Engineer: The target is a Bacteroidota co-chaperone DjlA N-terminal domain-containing protein, possibly just one domain of it: MVEKVSDSAMELREIIEKAIEDHVITREEYDKIIYIATKDGYLDRHEQALLRELQQMIEDKSVRFMTK

The starting binder is a nanobody: QVQLQESGGGLVQPGGSLRLSCAASGFTFDDYYMSWVRQAPEKGLEWVSTINPEGGNTYYKDSVKGRFTVSRDNAKNTLYLQMNSLKPEDAAQYYCARVNLGGDYKGYGGLDLRGQGTQVTVSS

A model of the two together, with the target as the first chain:
């Protein structure tokens, strides 16, 4: 197996950071976040903090799902 | 409060089938992604499947793909796992979980595990 945990962790961080900066997320991006975060579940402290921040921003509507 | 209650486990022969249920209460069930995870003796938690709030997108661990089907009935606040072609390696305590991106259960992130689980045993 390639360093897939490292690649998946970078991909996860990129999607979350983009959504926080842009204040929008697509359903496809969110599904990918859920998939990455749950398939190997043992995330480092930095990724857990990003997930918490994204969750809070979705709940308070600072990040919204993109309407097509 | 938030409650998740798994049921439907049991003893089956290899190749058999079981349908697990998870009754949810205390939260708005149809707002959440839901997952199944499992734990065999002396092993850590292992993700099995995830389903989106509407039920249209499903995700599976590779080793169960094609054999297991996750579904939900939002009118009944119930999550299901249909398990076909069961193998001895599927034997485990199965838990349903609410997906919460900020959640953490025993180091397993992204999940709220609240139930006691239901035991699946596969033996001839």

Where do they meet?

Analyst: Along two helical stretches of the target, roughly E28 to K39 and Q48 to E59, and the loop between them. Numbering is sequential along each chain, with no antibody scheme. All structures and binding effects here are computed rather than measured, and may be mistaken.

Engineer: What does Y33V+Y59I+V99T do to the binder?

Analyst: Both tyrosines hydrogen-bond to target D31, while V99 rests against target I34. The modelled interface deteriorates sharply, with no reliable placement. Losing those bonds may contribute, but the replacements cannot be separated.

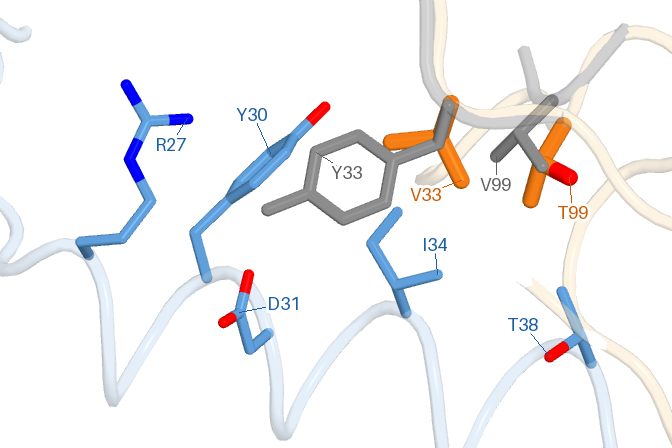
Y33V and V99T are overlaid on the earlier pose near target Y30, D31 and I34, with old side chains gray, new ones orange and target residues blue. Each close-up shows one of several predicted models, with close polar atoms joined by dashes; the text goes by what most predictions agree on, which may be fewer bonds.

Engineer: And Y33I+Y59K+G102E?

Analyst: This changes the same tyrosines plus G102, which grazes target R52 and Q55. It is predicted to impair binding severely. No dependable pose emerges, and the missing tyrosines are again suspects.

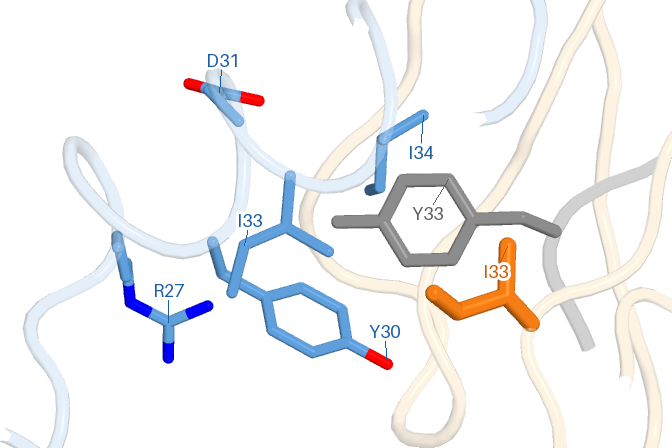
Y33I is shown near target Y30, D31 and I34.

Engineer: How about E54D+T58A+K106D?

Analyst: E54 forms a salt bridge with target R27, T58 has no lasting contact, and K106 brushes target Y42. The candidate is predicted to be neutral, so the starting design remains the incumbent. The shorter D54 loses the bridge, which seems dispensable in this combination.

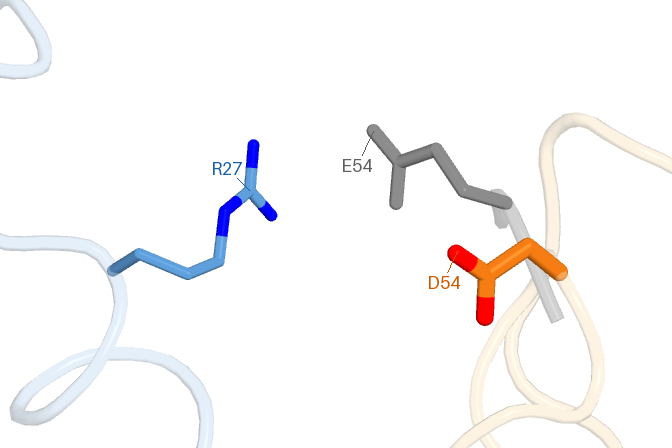
E54D is shown beside target R27.

Engineer: What about L101I?

Analyst: L101, in CDR3, lies against target Y30, I33, I34, L51, L54 and Q55, a mostly hydrophobic patch. The modelled interface improves, making this the incumbent. Isoleucine keeps all those partners except I33, and binder V99 gains contact with target T38. Branching nearer the backbone may suit the patch better.

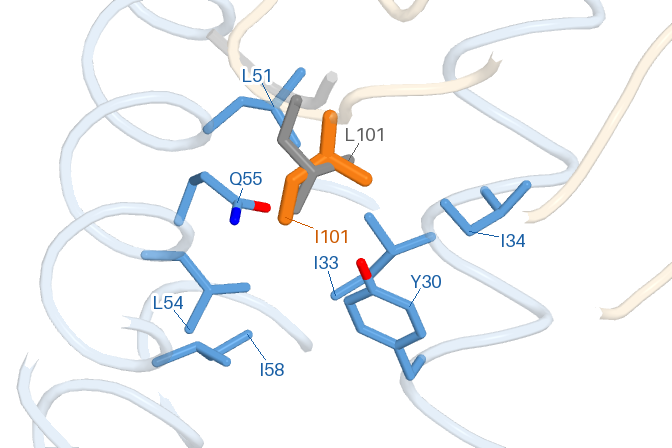
L101I is shown among target Y30, I34, L51, L54 and Q55.

Engineer: Does Y108M change anything?

Analyst: Y108, also in CDR3, hydrogen-bonds to the target's T38 backbone and leans on its T38, G41 and Y42. The replacement is predicted to diminish binding. Methionine only skims target T38 and G41, and binder T50, Y59 and V99 lose contacts too. A broad ring may fit this loop better than a flexible chain.

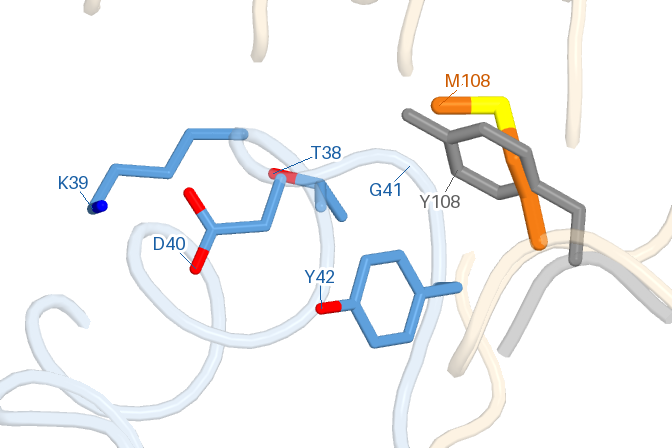
Y108M is shown near target T38, G41 and Y42.

Engineer: And Y33I+I101L+Y108V?

Analyst: The old residues engage the target's D31 region, hydrophobic patch and loop, respectively. The combination is predicted to be strongly deleterious. The binder has no convincing placement, perhaps because all three areas are disturbed together.

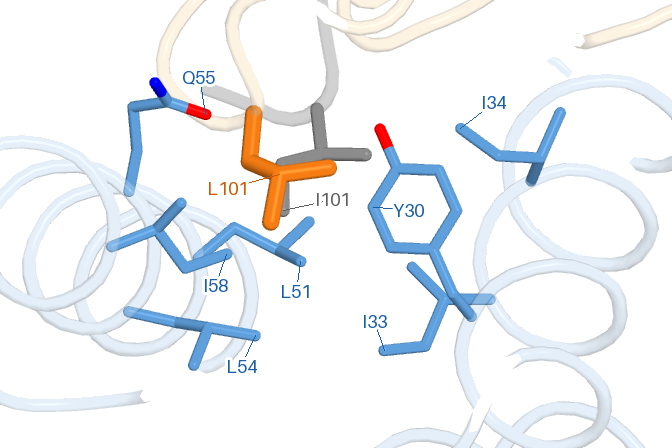
I101L is shown among target Y30, I34, L51 and Q55.

Engineer: What happens with G107P?

Analyst: G107 lightly touches target G41 and Y42. The modelled interface deteriorates. Proline grazes target G41, and although binder L111 reaches target T38, binder Y108 loses its hydrogen bond there. Proline's restricted backbone may displace its neighbor.

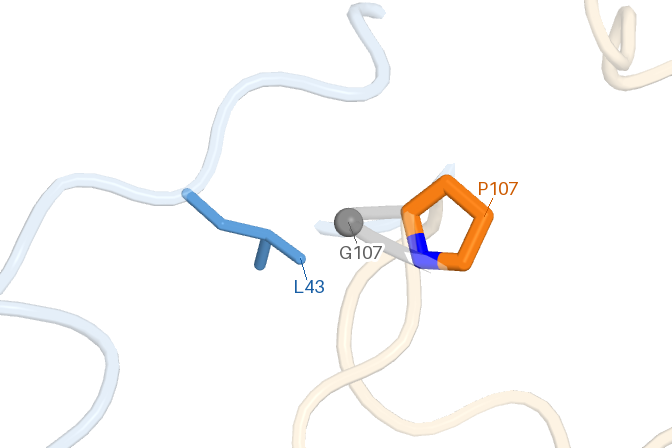
G107P is shown with target L43.

Engineer: How does Y108W fare?

Analyst: It replaces the tyrosine that contacts target T38, G41 and Y42. This is predicted to boost binding and joins L101I in the incumbent. Tryptophan rests on target G41 alone, without the hydrogen bond. Binder N52 now bonds to target D31, and the binder's I101 backbone to target Q55, although binder V99 and I101 shed some packing. The larger ring may help indirectly, by reseating the binder.

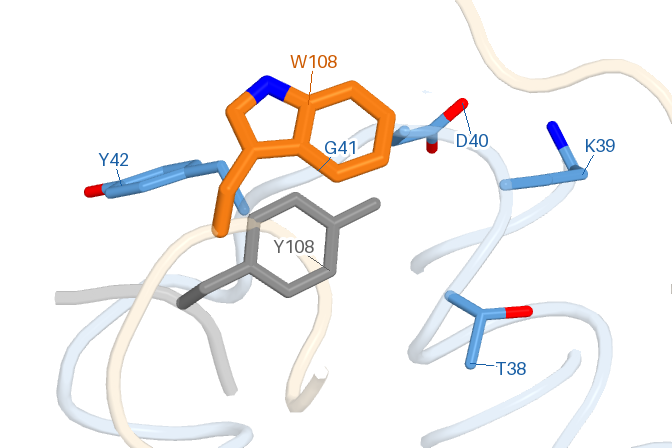
Y108W is shown near target T38, G41 and Y42.

Engineer: And E54D alone?

Analyst: In this incumbent, E54 in CDR2 has no stable partner. The replacement is predicted to diminish binding greatly. Aspartate has no partner either, yet binder I101 loses its bond to target Q55, and binder Y105 its hold on target A37. Local contacts do not explain these distant losses.

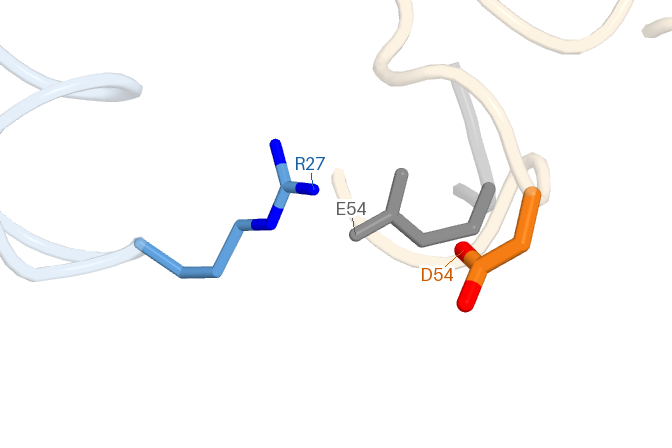
E54D is shown with target R27.

Engineer: What about S35R+G102L+G109Q?

Analyst: S35 and G102 brush target T38 and Q55, respectively, while G109 bonds backbone to backbone with target G41. The modelled interface deteriorates badly, leaving no trustworthy pose. Every replacement adds bulk, so crowding is plausible.

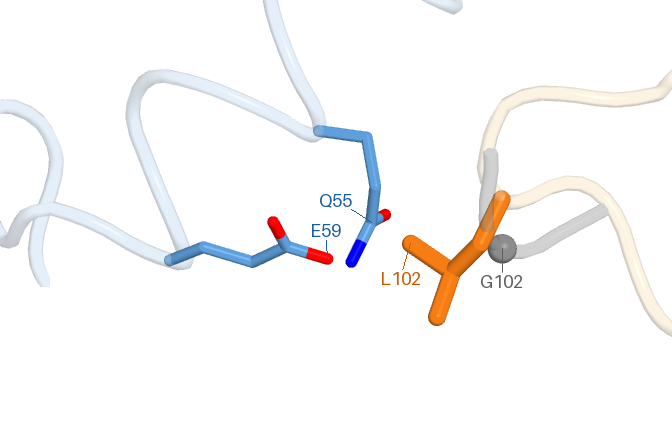
G102L is shown near target Q55 and E59.

Engineer: What does Y105N do?

Analyst: Y105, in CDR3, nestles against target A37, Y42, L43 and Q48, and hydrogen-bonds to the backbones of the first two. The change is predicted to impair binding severely. Asparagine makes no lasting contact, probably because it is too short. Binder W108 gains packing, but binder N52 and I101 lose contacts.

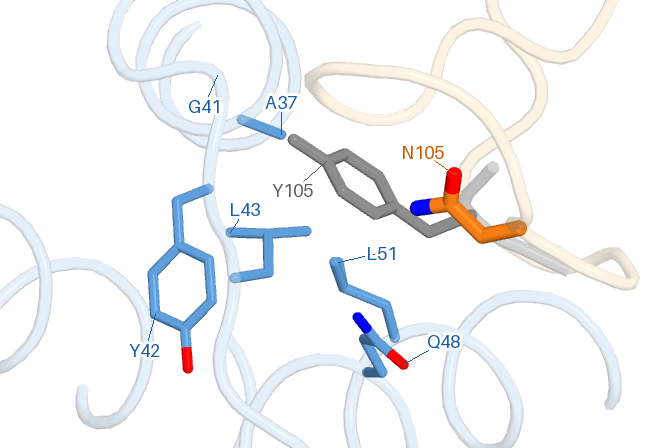
Y105N is shown among target A37, Y42, L43 and Q48.

Engineer: And V99I?

Analyst: V99, at the base of CDR3, now sits against target T38. This candidate is predicted to be highly deleterious. Isoleucine meets target I34 instead. Binder Y59 and I101 regain contacts, but binder T50 and N52 lose their hydrogen bonds to target T38 and D31. The added bulk may be hard to accommodate in these surroundings.

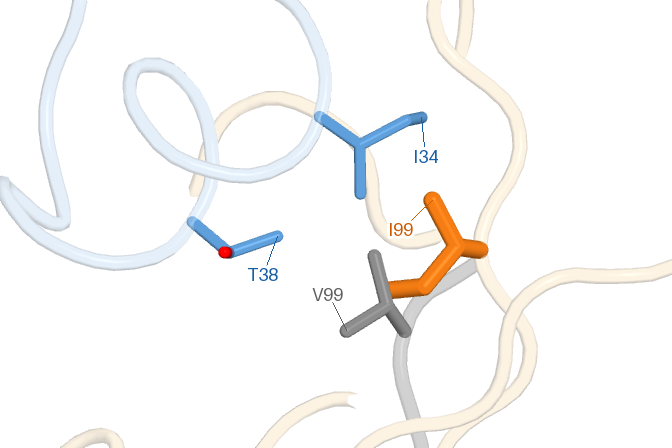
V99I is shown beside target I34 and T38.

Engineer: How about Y33V by itself?

Analyst: Y33, in CDR1, lies against target Y30, D31 and I34 and hydrogen-bonds to that aspartate. The modelled interface deteriorates drastically, with no credible placement. Valine offers neither ring nor hydroxyl, and their loss could also account for the earlier candidates lacking Y33.

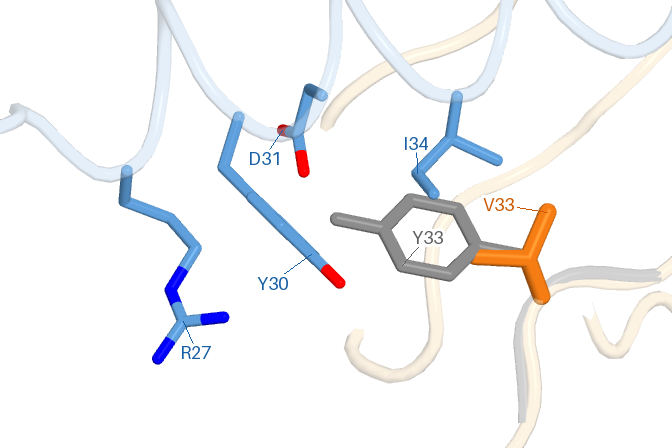
Y33V is overlaid on the earlier pose near target Y30, D31 and I34.

Engineer: What happens with T50S+V99I+G103K?

Analyst: T50 hydrogen-bonds to target T38, V99 presses on that same residue, and G103 skims target R52 and Q55. Together the replacements are predicted to be beneficial, and all enter the incumbent. S50 just brushes target Y35, I99 contacts both target I34 and T38, and the binder's G109 backbone gains a bond to target T38. K103 lightly touches target R52, Q55, Q56 and E59. The smaller serine may make room for isoleucine, but no single replacement can take the credit.

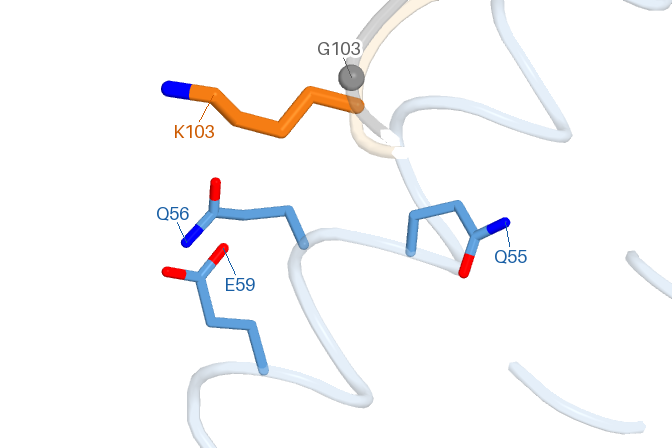
G103K is shown near target Q55, Q56 and E59.

Engineer: And W108L?

Analyst: W108 lies over target G41. The replacement is predicted to diminish binding sharply, and the pose becomes uncertain. Glycine leaves the target backbone exposed, which probably suits a flat ring better than leucine or methionine.

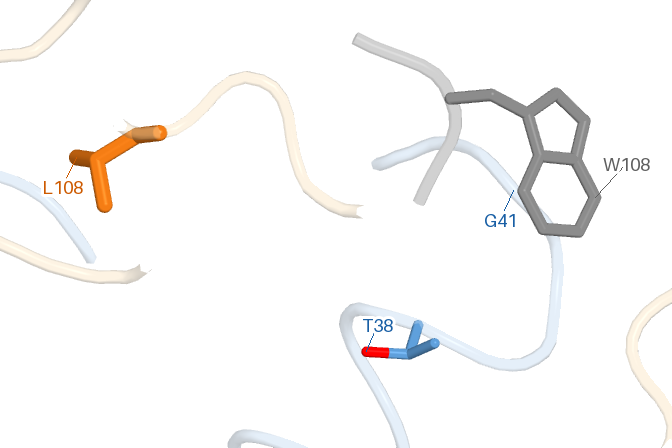
W108L is overlaid on the earlier pose near target T38 and G41.

Engineer: What about S35M?

Analyst: S35, in CDR1, makes only glancing contact with target T38. Methionine is predicted to be very deleterious, with no reliable pose. As with the candidate containing arginine here, there may be too little room for a long side chain.

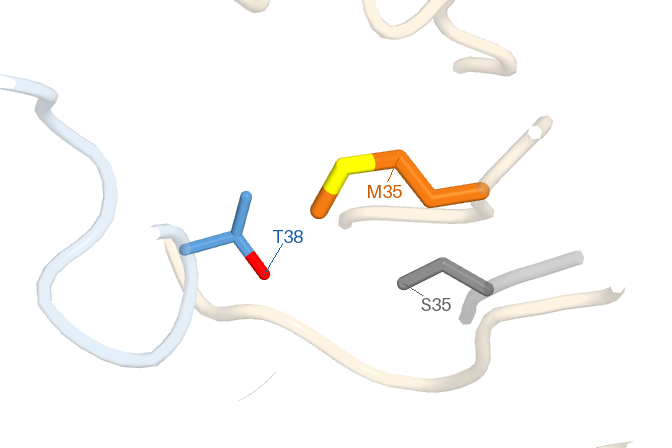
S35M is shown beside target T38.

Engineer: How does I101L fare on its own?

Analyst: I101 contacts target I34 and L51, and its backbone bonds to target Q55. The modelled interface deteriorates greatly. Leucine keeps the packing but lacks the bond, suggesting that isoleucine's shape helps position the backbone.

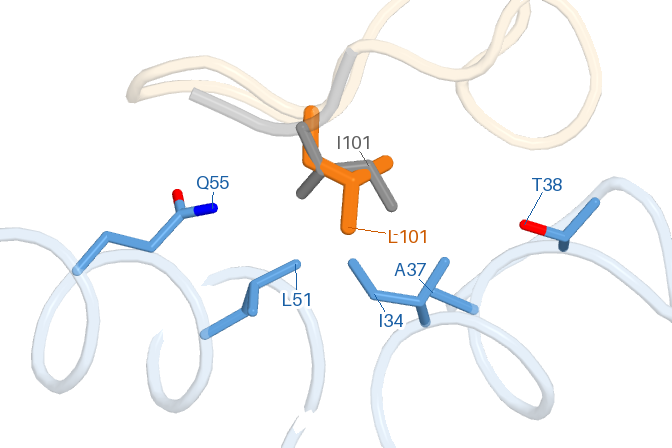
I101L is shown among target I34, L51 and Q55.

Engineer: And Y105D?

Analyst: Y105 still spans target A37, Y42, L43 and Q48. Aspartate is predicted to impair binding heavily. It holds no stable contact, the pose moves, and binder N52 and I101 lose their hydrogen bonds. Like asparagine, it presumably lacks tyrosine's reach and surface.

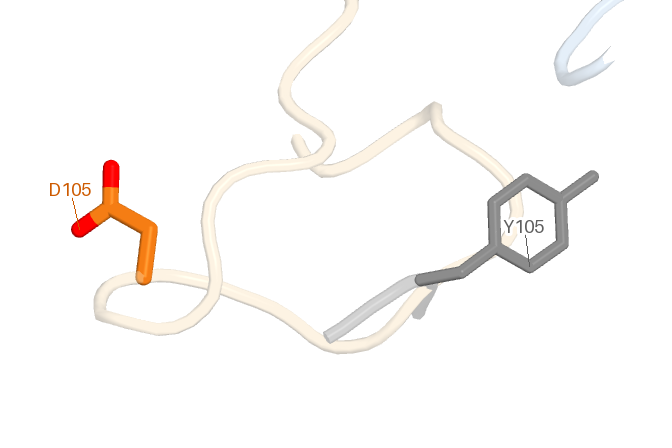
Y105D is shown with the old binder overlaid on the new pose and no target residue near enough to draw.

Engineer: Which design comes out best overall?

Analyst: The one carrying T50S+V99I+L101I+G103K+Y108W. It is predicted to bind far better than the start, with moderate confidence in the modelled interface. Its sequence is: QVQLQESGGGLVQPGGSLRLSCAASGFTFDDYYMSWVRQAPEKGLEWVSSINPEGGNTYYKDSVKGRFTVSRDNAKNTLYLQMNSLKPEDAAQYYCARINIGKDYKGWGGLDLRGQGTQVTVSS

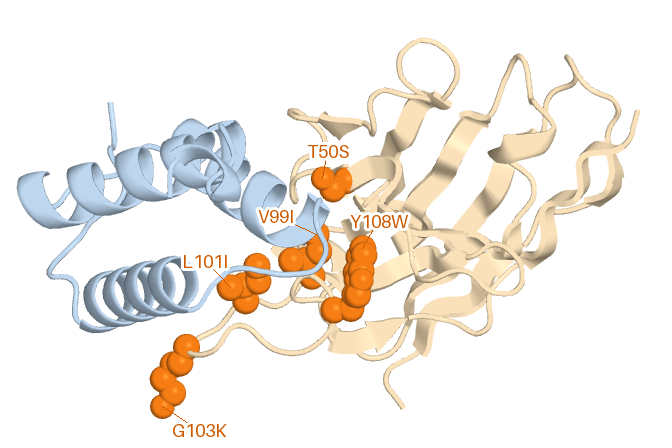
The final complex shows the target in pale blue and the binder in pale orange, with side chains that differ from the start as orange spheres.

Engineer: So what does this target want from a binder?

Analyst: The predictions favor tyrosine at binder position 33, joining binder N52 and N57 in hydrogen bonds to target D31. They favor tyrosine at 105 and an aromatic ring at 108, preferably tryptophan, against the target's loop, where binder G109 adds backbone bonds. The hydrophobic patch prefers isoleucine to leucine at 101, while isoleucine at 99 is favored only in the candidate that also has S50 and K103. Binder W47 and Y59 cover target Y35, and binder D104 pairs with target R52, though no candidate isolates their contributions.

The predictions disfavor shrinking the aromatics at 33, 105 and 108, long side chains at 35, proline at 107 and, in the W108 background, aspartate at 54.